Sequence changes in a nanobody directed at a DUF2288 domain-containing protein

The target was a DUF2288 domain-containing protein from Myxococcota, and the binder was a nanobody of 122 residues. The sequence used for the target, which may be one domain of a longer protein, was: MRETLLASMGPIEFSDIRAHLARGAVILVDPSLDLLEVGEAVARDDKARVGTWIEKGLIGKPTLEQIEAWSKIEGPAWTSLVVQPFVLIREGVTSNEPS
The nanobody from which the work began was: QVQLVESGGGSVQPGESLRLSCQASGRISDIYSIAWYRQAPGKQRELVARIRNDGSTEYGDSAWGRFTISRDNTRNTVYLQMTSLNVEDTAVYYCNGLLLSSSAALDFDFYWGRGTQVTVSS

Computed backbone of the complex, before any changes:
Amino acid sequence: MRETLLASMGPIEFSDIRAHLARGAVILVDPSLDLLEVGEAVARDDKARVGTWIEKGLIGKPTLEQIEAWSKIEGPAWTSLVVQPFVLIREGVTSNEPS
Amino acid sequence: QVQLVESGGGSVQPGESLRLSCQASGRISDIYSIAWYRQAPGKQRELVARIRNDGSTEYGDSAWGRFTISRDNTRNTVYLQMTSLNVEDTAVYYCNGLLLSSSAALDFDFYWGRGTQVTVSS
């Protein structure tokens, strides 16, 4: 399970996020959380952990305001992780870019 | 769909007690958590208390030590027992439910009641 989730993890740009938004699959994850840890809890159906994060607003659906702001950003500014059928999105990229 | 109906609000004097009720249209045991929030004029909504389907509870800072949340599955109702009320407790109190899908926790919904007014004045 962990290996499969990690293999799906990577940078994503708005054009790809938009496709997932259109099918209602996008879940925004607060930057304070470890995206892989969240993905594992979701895949394990750990309702206690996931429910707590939802209650605290650390996991949820992006707002229209957030989507509008994202639409103006070019390039891969987010990290995604797939837990079918959902795509978990966290702002920021764990990147090895030289710049 | 879940509907939540609050009752038990009213006017009381400082130091008095009041019990709020939140009755759910579906089985309350199928709801992941039910919480009470409050909002005073000009203030942001704040958590008062939460009870989860496993019986665990959480209290907001303003409620700790004075308020108790409890659940009666046979009456499909969550209660907020408020004691030692003061003027700062004056607010609209809202019942909130979080429903997690049995198949996927990320397929979740929040439900809100319309609120019940609590007024504490001398």

Residues were numbered sequentially along each chain. Structures and binding outcomes alike were computed, so experiments might show effects different from those described here, and whether any of these designs really binds is unknown.

The site on the target combined a greasy surface with a charged one. Val42, Val50 and Ile54, from helices, and Ile27 and Phe86, from strands, offered nonpolar contacts, while Lys47, Glu55 and Lys56 brought charge. In the starting model, the binder's CDR1 and CDR2 faced the charged part: Tyr32 and Ser33 lay near target Glu55, Arg50 and Arg52 formed salt bridges with it, and binder Glu58 paired with target Lys56. CDR3 covered the nonpolar part, with Leu106 set among Ile27, Val42 and Phe86, and Leu98, Phe108 and Phe110 against Ile54. In each round, one or two replacements were made in the working design, which changed only when a variant was predicted to bind better.

The first round tested p.Ser102Pro in CDR3. The predicted affinity of this variant, set against the working design, came out about even, and the starting sequence was retained. Ser102 had made a hydrogen bond through its backbone to target Lys47, and Pro102 made the same one. Since the contact did not depend on the serine side chain, its loss probably mattered little.

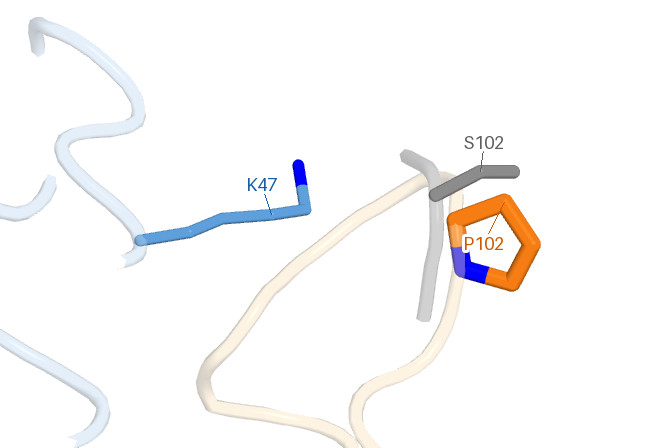
Close-up of p.Ser102Pro beside target Lys47, with the old side chain in gray, the new one in orange and the target residue in blue. Dashes in these pictures mark polar contacts in a single prediction; the text follows the consensus of the predictions, so the two can differ.

The second round tested p.Leu106Glu, also in CDR3. Given this replacement, the binder was predicted to bind the target far worse, and the working design stayed as it was. Leu106 had touched Ile27, Val42 and Phe86 of the target; Glu106 kept only Phe86. Nearby, the Ser102 backbone hydrogen bond to Lys47 was also lost. The likely reason is that a charged side chain is poorly suited to nonpolar surroundings.

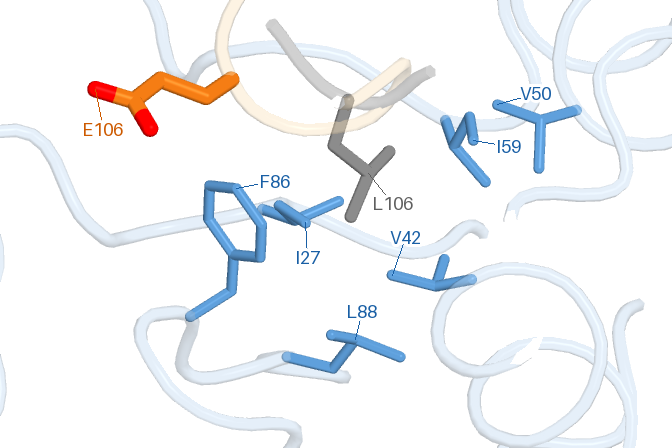
Close-up of p.Leu106Glu, with target Ile27, Val42, Val50, Ile59, Phe86 and Leu88.

The third round paired two CDR2 replacements, p.Arg50Trp and p.Glu58Asp. With both present, the binder's modelled hold on the target loosened, and neither was kept. Arg50 had both touched target Glu55 and formed a salt bridge with it; Trp50 retained the touch without the charge pairing. Asp58 no longer held the salt bridge that Glu58 had made with target Lys56. Lost charge pairing plausibly explains the decline, but the two changes cannot be separated.

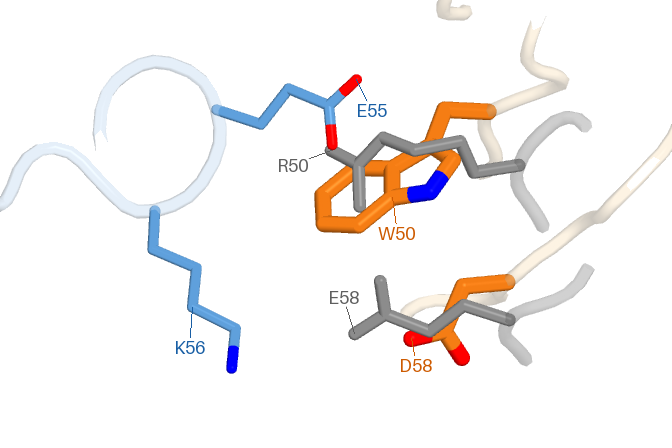
Close-up of p.Arg50Trp and p.Glu58Asp, with target Glu55 and Lys56.

The fourth round tested p.Leu98Phe in CDR3. For this replacement, binding was predicted to be weakened relative to the working design, which was left unchanged. Leu98 had rested against target Ile54, and the larger Phe98 reached Gly51 and Glu55 as well. Elsewhere, however, binder Arg52 came close to the like-charged Lys56 of the target, and Ala104 lost its contact with Phe86. The added bulk may have disturbed neighbouring contacts more than it helped locally.

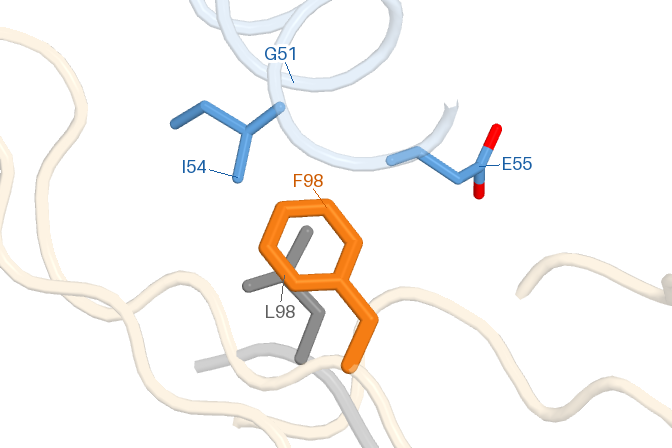
Close-up of p.Leu98Phe, with target Gly51, Ile54 and Glu55.

The fifth round tested p.Ala105Tyr in CDR3. The predicted affinity of the variant, set against the working design, came out behind, and alanine was retained. Ala105 had sat against target Lys47 and Val50, whereas Tyr105 settled on no target residue consistently, and the backbone hydrogen bond from Ser102 to Lys47 disappeared. Tyrosine was probably too large to occupy the space that alanine had filled.

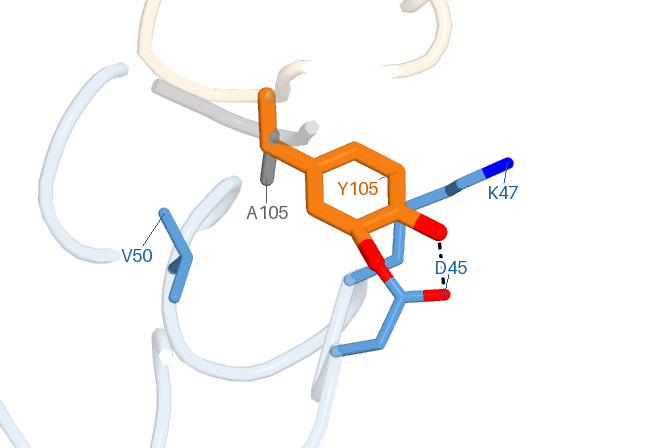
Close-up of p.Ala105Tyr, with target Asp45, Lys47 and Val50.

The sixth round combined p.Tyr32His in CDR1 with p.Ser102Pro, seen earlier on its own. Given both replacements, the binder was predicted to bind the target better, and the pair entered the working design. Tyr32 had hydrogen-bonded to the backbone of target Ala48 and touched Gly51 and Glu55; His32 kept Gly51 and hydrogen-bonded to Glu55 instead. Pro102 again preserved the backbone bond to Lys47. Because p.Ser102Pro alone had made little difference, the histidine probably contributed most of the gain, perhaps through its polar contact with the acidic Glu55.

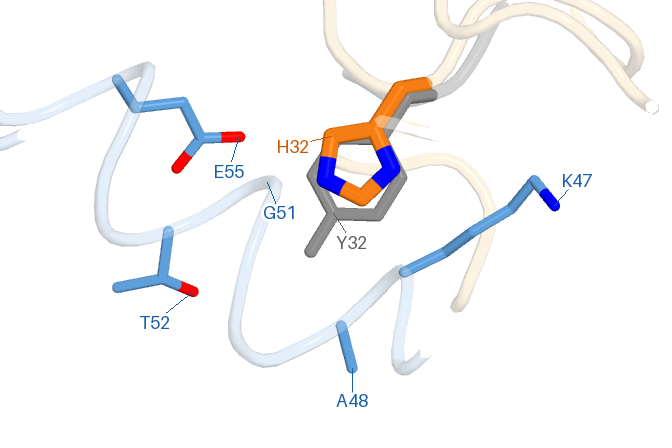
Close-up of p.Tyr32His, with target Lys47, Ala48, Gly51, Thr52 and Glu55.

The seventh round tested p.Ala104Asn in CDR3. With asparagine present, the binder's modelled hold on the target tightened, and the replacement was carried forward. Ala104 had lain against target Phe86, and Asn104 did the same. Meanwhile neighbouring Ala105 lost a backbone hydrogen bond to Asp45 and its contact with Lys47. These contacts do not explain the improvement.

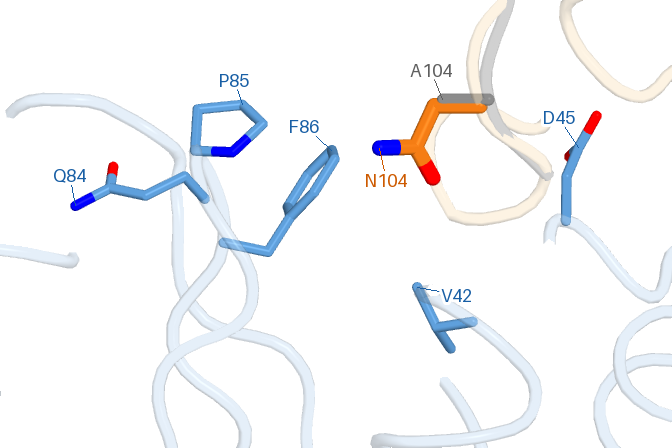
Close-up of p.Ala104Asn, with target Val42, Asp45, Gln84, Pro85 and Phe86.

The eighth round paired p.Leu98Arg with p.Pro102Asp, both in CDR3. For this pair, binding was predicted to be far weaker than in the working design, and both were discarded. Before the change, Leu98 had touched target Ile54 and Glu55, and Pro102 had held Lys47 through its backbone. The model did not place either new residue reliably, so their contacts could not be read. Introducing two charged side chains into this loop may have upset its fit, but the share of each is unknown.

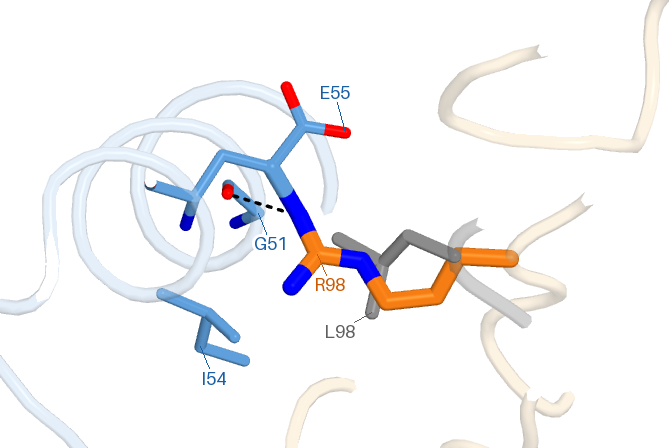
Close-up of p.Leu98Arg, with target Gly51, Ile54 and Glu55.

The ninth round tested p.Leu100Ile in CDR3. The predicted affinity of the variant, set against the working design, came out about even, and leucine was retained. Both residues lay against target Lys47. Ala105 regained its backbone hydrogen bond to Asp45 and its contact with Lys47, without a clear predicted benefit. Leucine and isoleucine are similar in size and both nonpolar, which fits the small effect.

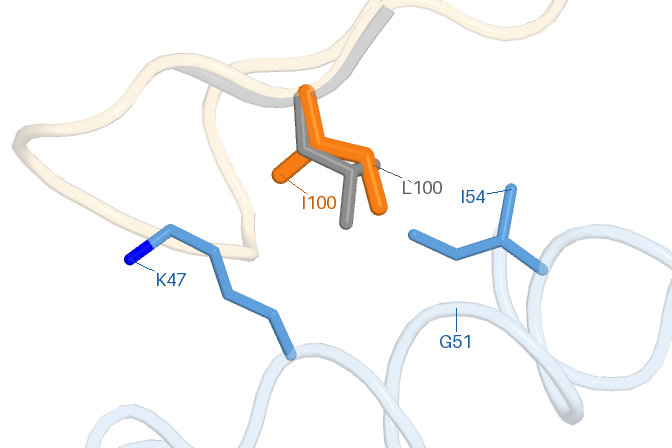
Close-up of p.Leu100Ile, with target Lys47, Gly51 and Ile54.

The tenth round tested p.Arg52Ala in CDR2. Given this replacement, the binder was predicted to bind the target worse, and arginine was kept. Arg52 had formed a salt bridge with target Glu55; Ala52 made no lasting contact, and the salt bridge from Arg50 to Glu55 was lost too. His32 gained contact with Glu55, evidently without compensating. Removing a positive charge opposite an acidic residue is the likely cause.

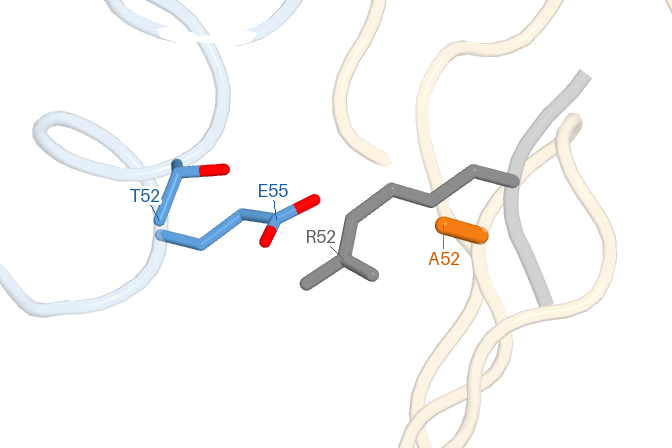
Close-up of p.Arg52Ala, with target Thr52 and Glu55.

The eleventh round returned to position 105 with p.Ala105Pro. With proline present, the binder's modelled hold on the target tightened, and the replacement joined the working design. Ala105 had touched Val50 of the target; Pro105 touched both Val50 and Asp45, and His32 gained a hydrogen bond to Glu55. Proline is compact and restricts the backbone, so it may have steadied the loop without the bulk of the tyrosine tried before.

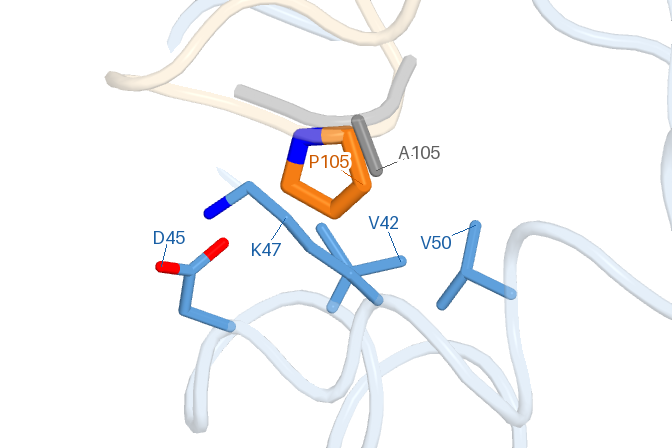
Close-up of p.Ala105Pro, with target Val42, Asp45, Lys47 and Val50.

The twelfth round tested p.Leu106Phe. For this replacement, binding was predicted to be far weaker than in the working design, and leucine stayed. Phe106 kept the contacts of Leu106 with Ile27, Val42 and Phe86 and added Val50 and Leu88, while Leu100 lost its contact with Lys47. More contact thus did not mean better predicted binding; the larger ring may have been too bulky for this spot.

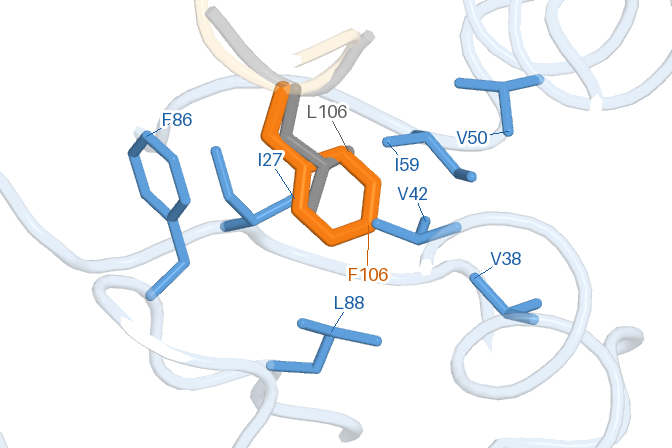
Close-up of p.Leu106Phe, with target Ile27, Val38, Val42, Val50, Ile59, Phe86 and Leu88.

The thirteenth round tested p.Asn104Tyr. The predicted affinity of the variant, set against the working design, came out far behind, and asparagine was retained. Asn104 had touched target Phe86, and Tyr104 touched Pro85 as well. The additional contact brought no predicted benefit, and the size of the tyrosine may have been the difficulty.

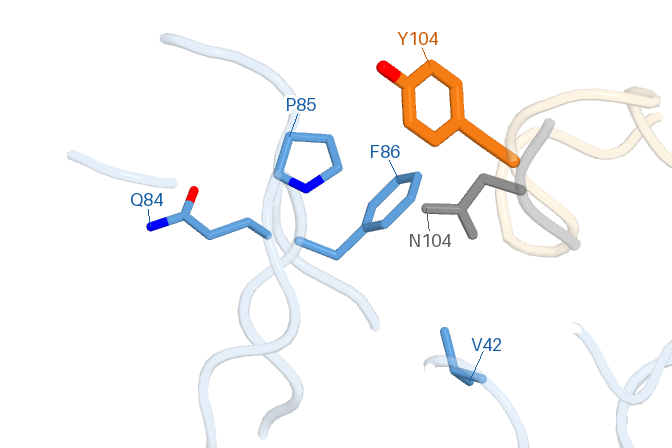
Close-up of p.Asn104Tyr, with target Val42, Gln84, Pro85 and Phe86.

The fourteenth round paired p.Leu99Ser with p.Pro105Ile in CDR3. Given both, the binder was predicted to bind the target worse, and neither was adopted. Position 99 had no steady target contact before or after. Ile105 kept Asp45 and Val50 and added Val42 and Lys47, but the backbone hydrogen bond from Pro102 to Lys47 was lost. Losing that bond may have contributed, though the effects of the two replacements remain entangled.

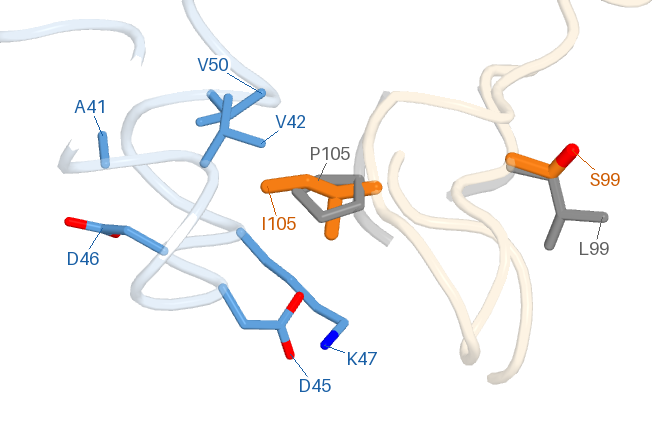
Close-up of p.Pro105Ile and p.Leu99Ser, with target Ala41, Val42, Asp45, Asp46, Lys47 and Val50.

The fifteenth round paired p.Pro102Ser with p.Asp107Phe, again in CDR3. With both present, the binder's modelled hold on the target was about the same, and the working design was not altered. Ser102 kept the backbone hydrogen bond to Lys47. Asp107 had made only marginal contact with target Phe86, whereas Phe107 lay against Pro85 and Phe86. The hydrogen bond from His32 to Glu55 was lost, which may have offset that nonpolar gain.

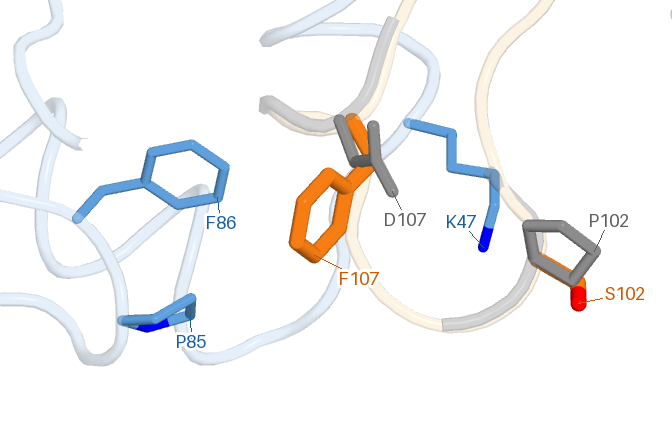
Close-up of p.Pro102Ser and p.Asp107Phe, with target Lys47, Pro85 and Phe86.

The sixteenth round paired p.His32Tyr in CDR1 with p.Phe108Trp in CDR3. For this pair, binding was predicted to be weakened relative to the working design, and both were rejected. Tyr32 regained the hydrogen bond to the backbone of Ala48 and added one to Thr52, but lost the one His32 had made to Glu55. Phe108 had touched Ile54, Gly60 and Lys61 and hydrogen-bonded to Lys61 through its backbone; Trp108 also reached Ile27 and Ile59, but without that bond. The lost hydrogen bonds may matter, but the pair does not show which replacement was responsible.

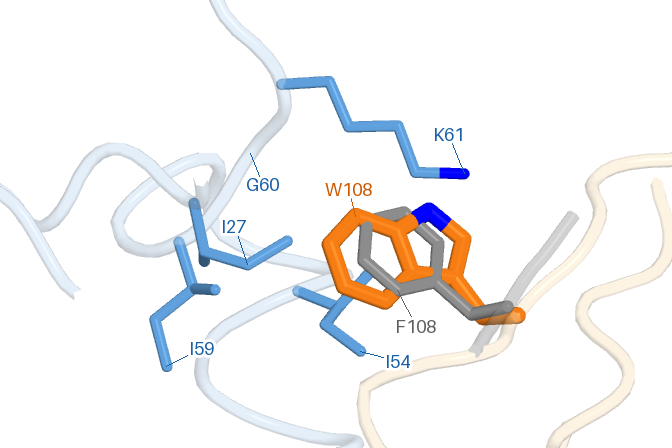
Close-up of p.Phe108Trp, with target Ile27, Ile54, Ile59, Gly60 and Lys61.

The best design overall was therefore the one reached in the eleventh round, carrying p.Tyr32His, p.Ser102Pro, p.Ala104Asn and p.Ala105Pro. It was predicted to bind far better than the starting nanobody, and its sequence was: QVQLVESGGGSVQPGESLRLSCQASGRISDIHSIAWYRQAPGKQRELVARIRNDGSTEYGDSAWGRFTISRDNTRNTVYLQMTSLNVEDTAVYYCNGLLLSPSNPLDFDFYWGRGTQVTVSS

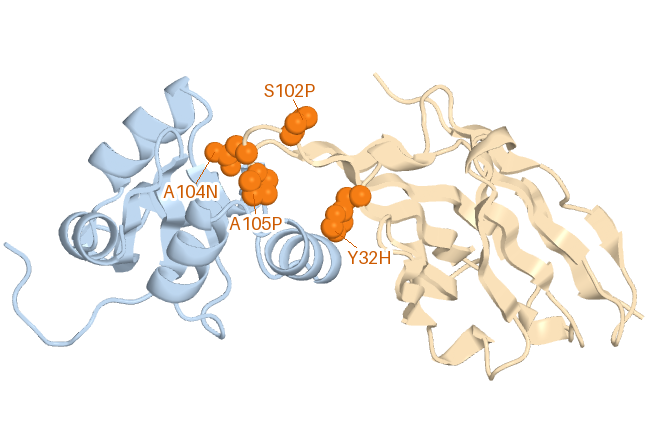
The whole final complex, with the target in pale blue, the binder in pale orange and the side chains that differ from the start as orange spheres.

Taken together, the predictions favored a binder that matched both halves of the site. Toward target Glu55, they favored positive charge at position 52, and probably at position 50, where the evidence came from a paired change. Histidine at position 32 also appeared favorable, although it was never tested alone. Toward the nonpolar surface, position 106 called for leucine: both a charged and a larger aromatic side chain were predicted to be far worse. Leucine also served best at position 98, where phenylalanine was unfavorable and arginine failed as part of a pair. At position 100, leucine and isoleucine were nearly interchangeable.

The tip of CDR3 favored compact residues: asparagine at position 104 and proline at position 105, with tyrosine unfavorable at both. Position 102 tolerated serine or proline, each of which kept the backbone hydrogen bond to Lys47. The predictions advise against placing charge among the nonpolar contacts, removing the arginine that faces Glu55, or enlarging side chains merely to touch more of the target, since several variants gained contacts and were still predicted to bind worse.